# Mutating a nanobody against a Fis family transcriptional regulator

The target was a Fis family transcriptional regulator from Actinomycetes, possibly a single domain of it: MPSTLSDSDRTLLDFEARAPRSLGAKEESIRQELGLTPTRYYQRLNLLLESPDALAYAPQLVRRLRALRERG

The starting binder was a nanobody, numbered sequentially along its chain: QVQLVESGGGLVQPGGSLRLSCAASGFTISDYLMTWVRQAPGKGPEWIADIKDDEVSFRDDSTKGRFTISRDNAKNTLYLQMTSLKPEDTALYYCTALPKKFPYSLLSKSYRGPGTQVTVSS

Predicted starting complex, target first:
């Protein structure tokens, strides 16, 4: 499926889909694999969840994450 | 009370320049990841640049060559200097503040302002 998402946007979504469930392991992988601090990672992911292109690229992931965010 | 208020937007011709301001109250911006975000009608929000502990990053090289993010801690204000503006830069521009504490999750609260409109049109 063609997308207007950038390569870094796709990389972020792909990482989230496969990320470790342990928070400590996930944060270490964010630093090592993406070169991001967790703060930047989550800020960018949070914005991506509002993108129609992100929804088109990874619909199950995006819908799941949106639902988790809404539960508060 | 926490508040972010953007200003400096307006109508400008292609090739023009604008400086956006984001005045913060109720918290100290140097304790936060401060981000400029834009959103065009019918599109998702797009982060442009952020600053944390004087470390700056940009979403892509196109805006990095035209836009400069900075902050004035004494005035508790974040800035976005934009030059060589193009019609595709037309959007609502707003700033966000995310605490530096970790671990951070999608459920953590971030603050945003109401935004300032930038319209680039001939």
């Amino acid at each position: 499926m063609p997308s207007t998402l950038s390569d870094s946007d796709r990389t972020l979504l792909d990482f989230e889909a496969r990320a470790p469930r342990s928070l400590g392991a996930k944060e270490e992988s964010i630093r090592q694999e993406l070169g991001l601090t967790p703060t930047r990672y989550y800020q960018r992911l949070n914005l991506l969840l509002e993108s129609p292109d992100a929804l088109a690229y990874a619909p199950q992931l995006v819908r799941r994450l949106r639902a988790l965010r809404e539960r508060g | 009370q926490v508040q972010l208020v953007e200003s400096g937007g307006g109508l400008v011709q292609p090739g023009g320049s604008l400086r956006l301001s984001c005045a913060a109250s109720g918290f100290t911006i140097s304790d936060y990841l401060m981000t400029w975000v834009r959103q065009a009608p019918g599109k998702g929000p797009e982060w442009i640049a952020d600053i944390k502990d004087d470390e700056v990053s940009f979403r892509d090289d196109s805006t990095k060559g035209r836009f400069t993010i900075s902050r004035d801690n004494a005035k508790n204000t974040l800035y976005l200097q934009m030059t060589s503006l193009k019609p595709e830069d037309t959007a609502l521009y707003y700033c966000t503040a995310l605490p530096k504490k970790f671990p951070y999750s999608l459920l953590s609260k971030s603050y945003r302002g109401p935004g300032t409109q930038v319209t680039v049109s001939s």

All structures and outcomes here came from prediction, not from measurement.

The site was largely helical. The binder's CDR2 formed salt bridges from D50 to target R40 and R44, from E55 to target R40, and from R59 to target D9. Binder L33 and L98 lay against target T39 and Q43, while framework residues V37, P45 and W47 surrounded target L47. In CDR3, L106 and L107 reached a patch that included target L45, L49, L65 and R69.

## Trial 1: F102→D

F102→D left the prediction about level and was not kept. This CDR3 phenylalanine had only grazed target T39, and aspartate made no lasting contact, suggesting that the interface depended little on the ring.

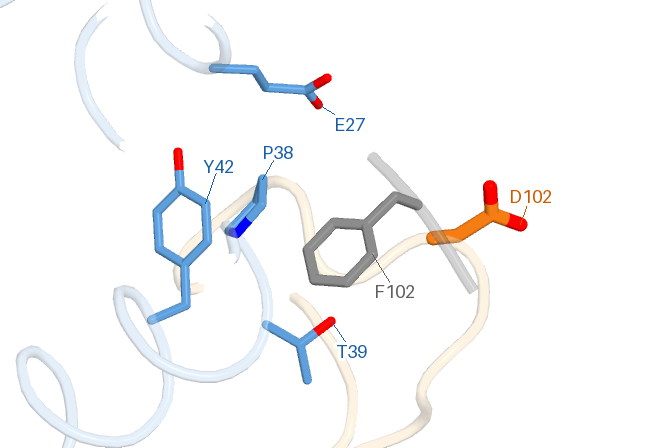
F102→D is shown near target E27, P38, T39 and Y42, with the old side chain gray, the new one orange and target residues blue. These views use one predicted model apiece and draw its polar contacts as dashes; the discussion ignores those that don't recur across predictions.

## Trial 2: E55→R/T96→S

E55→R/T96→S underperformed the starting design in silico. Serine preserved the hydrogen bond to target Q43. Arginine kept a backbone hydrogen bond to target R40 but lost the salt bridge. Placing a positive charge beside another was the likelier cost, although neither mutation was tested alone.

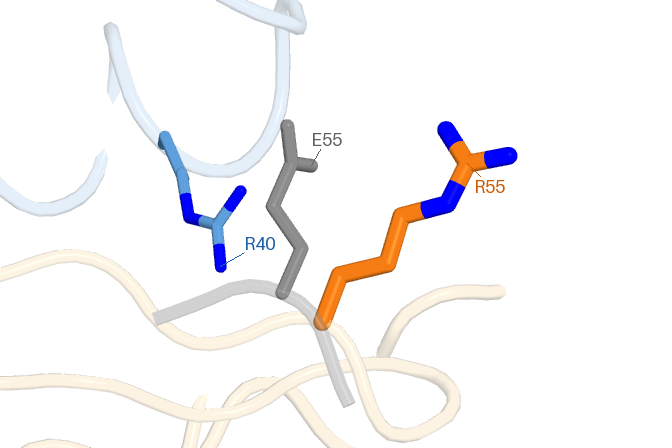
E55→R is shown beside target R40.

## Trial 3: S57→G/L107→G

S57→G/L107→G came out behind in the prediction. Binder position 57 still brushed target R40 and R44, while position 107 traded packing against target R69 and G72 for a backbone hydrogen bond to N46. Lost packing or added flexibility may have outweighed new contacts elsewhere with target T4 and T39.

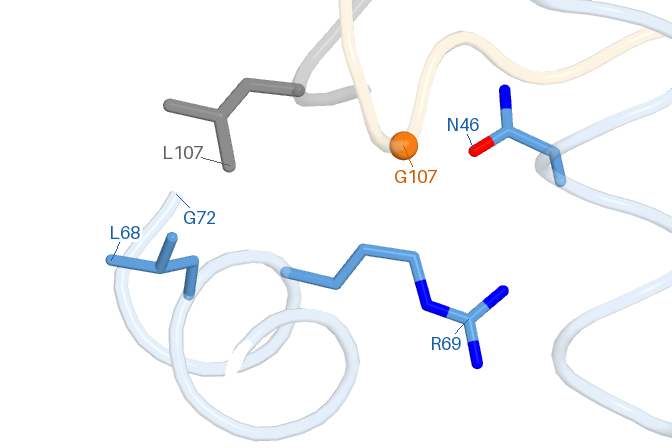
L107→G is shown with target N46, L68, R69 and G72.

## Trial 4: S57→F

With S57→F, the nanobody was predicted to bind more weakly. The ring rested against target R40, which serine had scarcely reached. The contacts did not explain the decline, though a bulky hydrophobic group may suit this charged patch poorly.

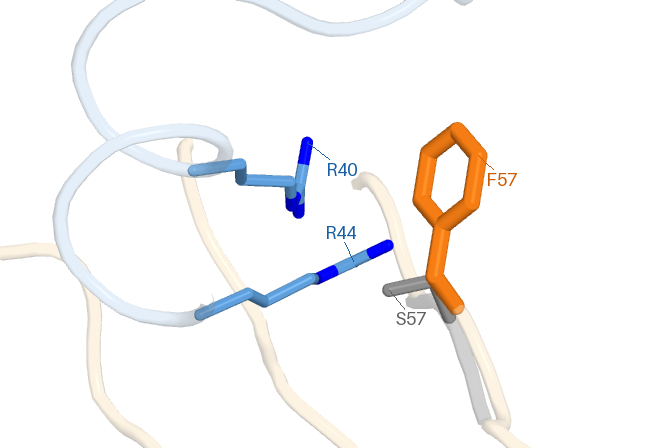
S57→F is shown near target R40 and R44.

## Trial 5: L33→I/R59→K

L33→I/R59→K fell far behind in the prediction, and the binder could not be placed reliably. In CDR1, L33 had fitted against target T39, R40 and Q43, while binder R59 had paired with target D9. Isoleucine branches closer to the backbone, and lysine lacks arginine's forked head, so either conservative mutation could have spoiled the fit.

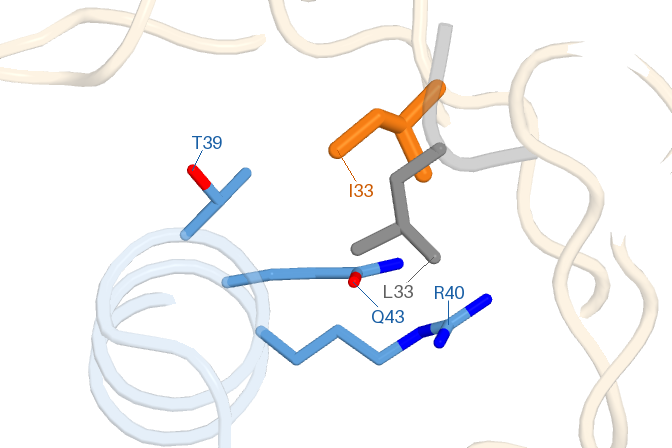
L33→I is shown with target T39, R40 and Q43.

## Trial 6: S110→D

S110→D outperformed the starting design in silico and became the best design so far. The CDR3 serine had just touched target Q43, and aspartate held no consistent contact here. The benefit may have been indirect, since binder S57 gained a hydrogen bond to target R40, and binder R112 a salt bridge to target E50.

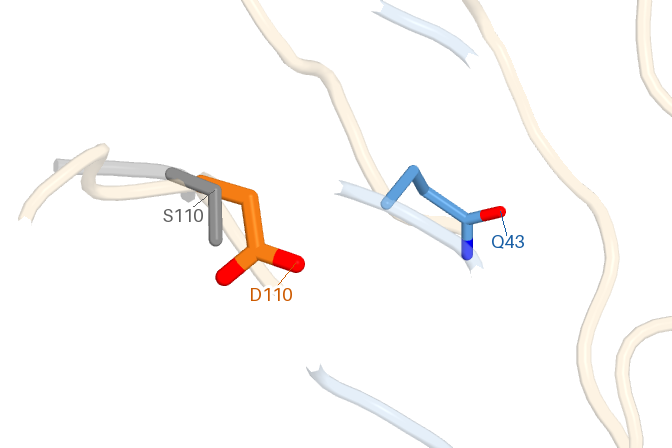
S110→D is shown near target Q43.

## Trial 7: P99→Q/Y104→R

P99→Q/Y104→R made little predicted difference and was set aside. Binder position 99 lost a marginal contact with target T39. Y104 had covered target E27, P38, T39 and Y42, whereas arginine merely skimmed target L23. Binder K52 also lost its hydrogen bond to target T37, but a new backbone hydrogen bond from L106 to target N46 perhaps compensated.

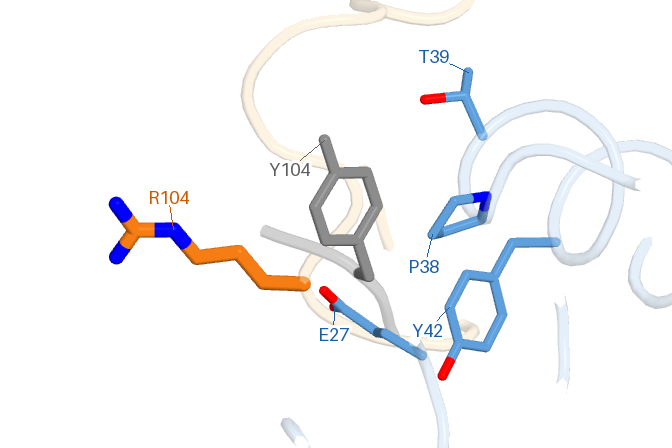
Y104→R is shown with target E27, P38, T39 and Y42.

## Trial 8: R59→Y/S105→G

R59→Y/S105→G heavily underperformed the best design so far in silico, yielding no dependable model of the complex. Binder S105 had hardly touched target Y42, whereas R59 had a salt bridge to target D9 that tyrosine cannot supply. The lost charge was a plausible cause, though glycine might also have loosened CDR3.

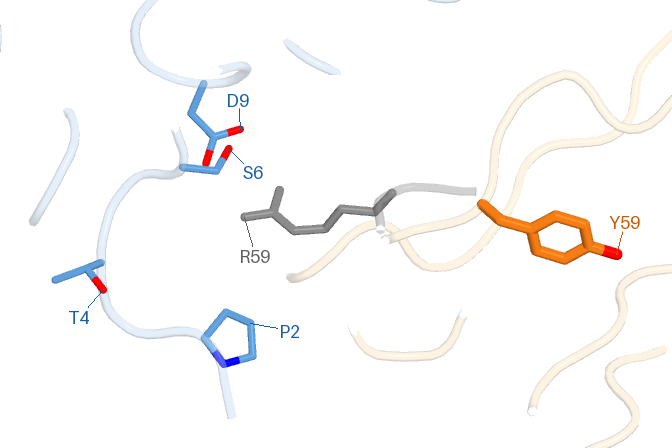
R59→Y is laid onto the earlier design's pose, near target P2, T4, S6 and D9.

## Trial 9: S57→T/L98→K

Much weaker binding was predicted for S57→T/L98→K, and the binder's placement became uncertain. S57 had hydrogen-bonded to target R40, and L98 had packed against target T39 and Q43. Lysine may have been costly to bury near a basic surface, or threonine's extra methyl group may have crowded CDR2.

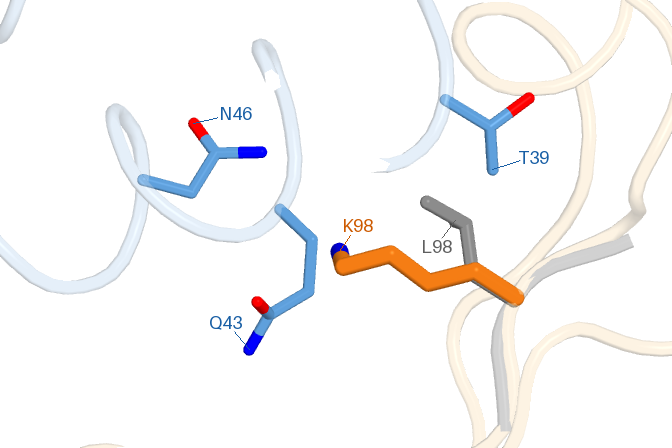
L98→K is laid onto the earlier design's pose, near target T39, Q43 and N46.

## Trial 10: K52→R/E55→L

K52→R/E55→L came out far behind in the prediction. Binder position 52 stayed positive and moved its hydrogen bond from target T37 to T39. Leucine at 55 retained the backbone hydrogen bond to target R40 but not the salt bridge. As in trial 2, making CDR2 less acidic may have hurt.

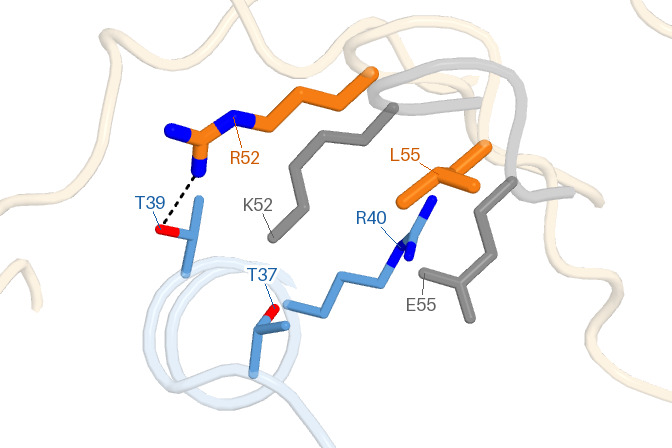
K52→R/E55→L is shown with target T37, T39 and R40.

## Trial 11: I51→P

I51→P underperformed by a wide margin in silico. Isoleucine had only brushed target R40, yet with proline the binder shifted, and its T35, K52 and E55 lost interactions with target Q43, T37 and R40, respectively. Proline restricts the backbone and lacks an amide hydrogen, so it probably distorted the base of CDR2.

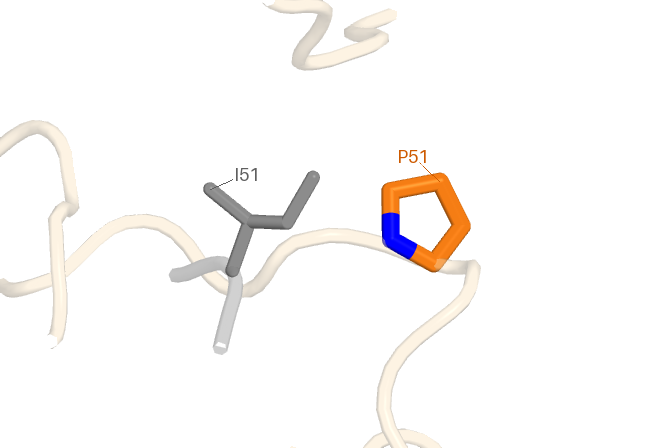
I51→P is shown with the old binder laid onto the new pose.

## Trial 12: K52→E/L98→D

K52→E/L98→D was predicted to bind more tightly, and both mutations were carried forward. Lysine had held a like charge near target R40, whereas glutamate formed a salt bridge there and still hydrogen-bonded to target T37. Aspartate at 98 kept packing against target Q43 but not T39, which also lost its backbone hydrogen bond with binder K100. The charge reversal probably drove the gain, but it was not isolated.

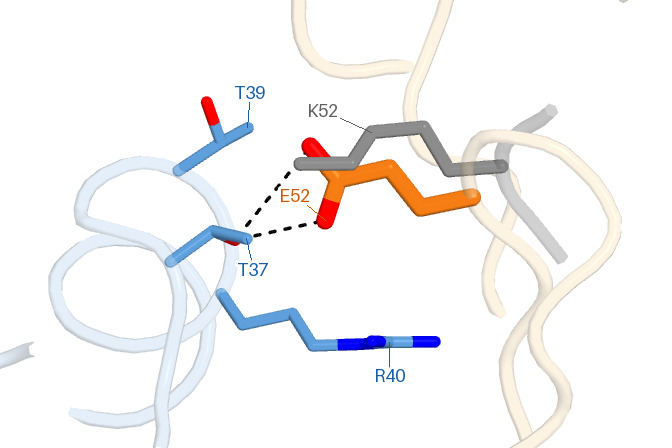
K52→E is shown with target T37, T39 and R40.

## Trial 13: D98→L/S108→G

D98→L/S108→G came out ahead in the prediction, becoming the best design so far. The restored leucine spanned target T39, Y42 and Q43. Binder S108 had lacked a stable contact, but G108 and L106 now made backbone hydrogen bonds to target N46. Binder T96 also gained a hydrogen bond to target Q43, and L107 reached target L65. Nonpolar packing and glycine's backbone freedom may both have helped CDR3 settle.

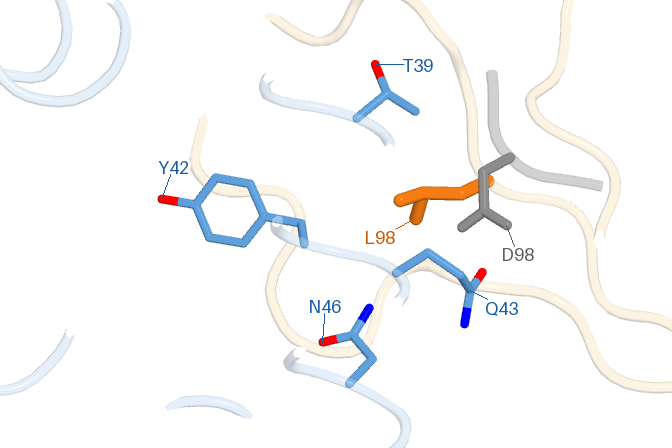
D98→L is shown with target T39, Y42, Q43 and N46.

## Trial 14: S57→N/R59→I

The prediction put S57→N/R59→I far behind. Asparagine lost serine's hydrogen bond to target R40, and isoleucine lost arginine's links to target D9 and the T4 backbone. Hydrogen bonds from binder T96 and D110 to target Q43 also disappeared. Replacing R59 had again accompanied a large decline, though always alongside another mutation.

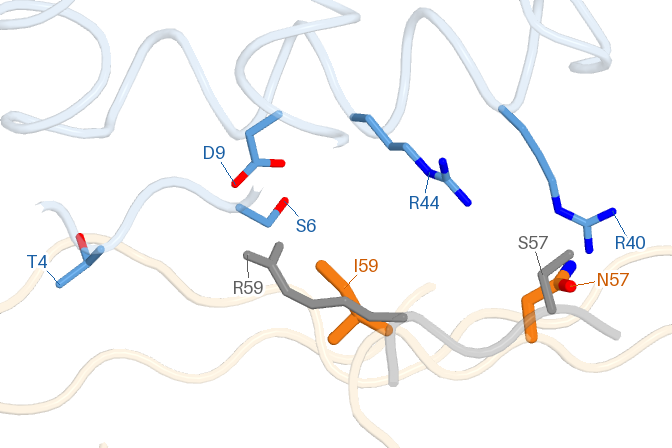
S57→N/R59→I is shown with target T4, S6, D9, R40 and R44.

## Trial 15: E52→D/L98→F

E52→D/L98→F was predicted to bind more weakly. Aspartate kept the charge but apparently lacked the reach, losing the bonds to target T37 and R40. Phenylalanine lay against target Y42 and Q43 but not T39, and binder T96 and L106 lost their hydrogen bonds to the target. Side-chain size may have mattered at either position.

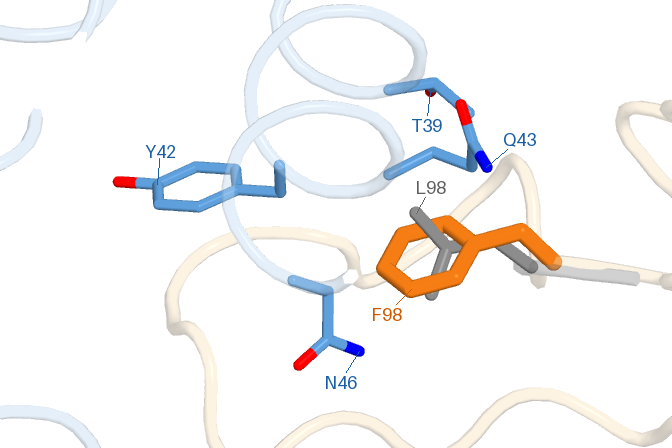
L98→F is shown with target T39, Y42, Q43 and N46.

## Trial 16: I51→Y

I51→Y underperformed in silico. Beyond the loss of a faint contact with target R40, binder E52 stopped packing against target T37, and T96 and D110 lost hydrogen bonds to target Q43. Together with the proline result, this suggested that isoleucine helped position other binder residues.

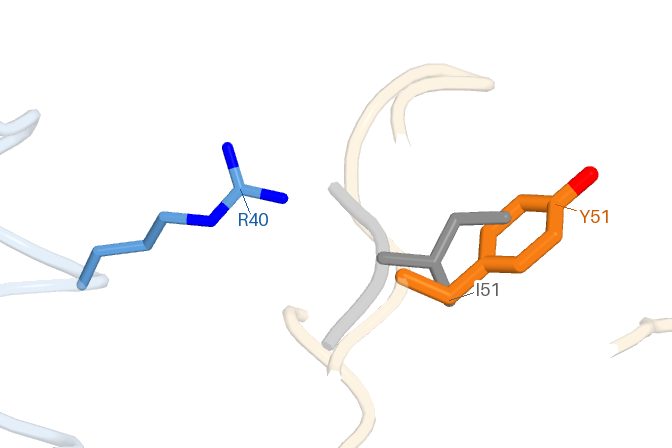
I51→Y is shown near target R40.

## Trial 17: D110→T

D110→T came out behind the best design so far in the prediction. By this stage, aspartate packed against and hydrogen-bonded to both target Q43 and N46. Threonine kept only the hydrogen bond to N46, and binder R112 lost its bond to that residue's backbone. A carboxylate seemed better suited to bridging the two amides.

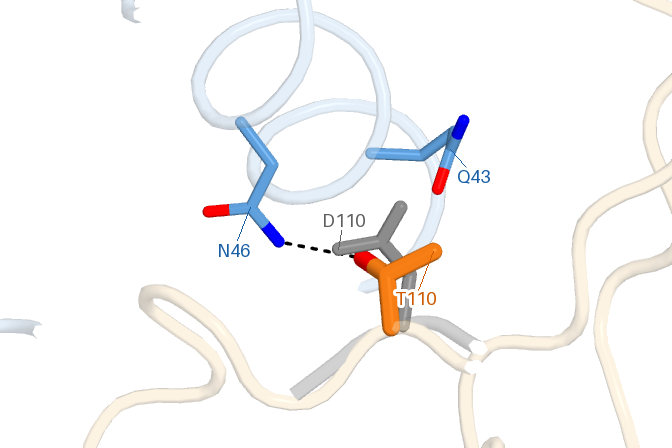
D110→T is shown with target Q43 and N46.

## What the predictions favored

The overall best design came from trial 13. It carried K52→E/S108→G/S110→D and far outperformed the start in silico, with a confidently predicted interface.

Its sequence was: QVQLVESGGGLVQPGGSLRLSCAASGFTISDYLMTWVRQAPGKGPEWIADIEDDEVSFRDDSTKGRFTISRDNAKNTLYLQMTSLKPEDTALYYCTALPKKFPYSLLGKDYRGPGTQVTVSS

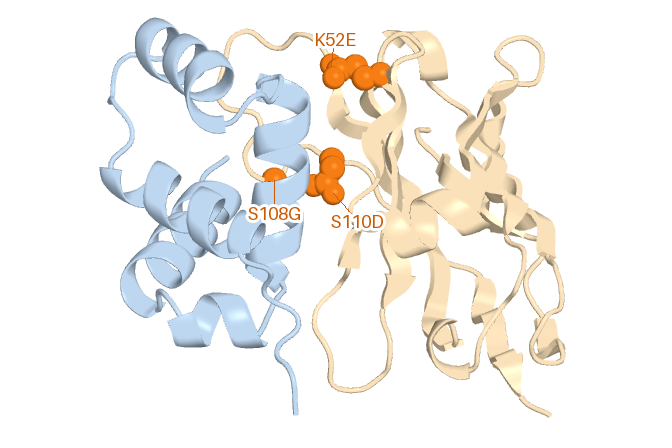
The final complex is shown with the target pale blue, the binder pale orange and the side chains that differ from the start as orange spheres.

Opposite target R40 and R44, the predictions favored an acidic CDR2, with D50, E55 and a glutamate at 52 long enough to reach both target T37 and R40. They also favored a small serine at 57, a supporting isoleucine at 51 and arginine at 59 facing target D9.

Along target T39 to N46, the preferred binder offered leucines at 33 and 98, a hydroxyl at 96, glycine at 108 and aspartate at 110. Its L107 covered the target's leucine-rich patch, and its unvaried V37, P45 and W47 enclosed target L47.

Although many of these preferences rested on paired mutations, the predictions argued against positive binder charge near target R40, replacing binder R59, proline or tyrosine at 51, bulk at 57, and lysine or phenylalanine at 98.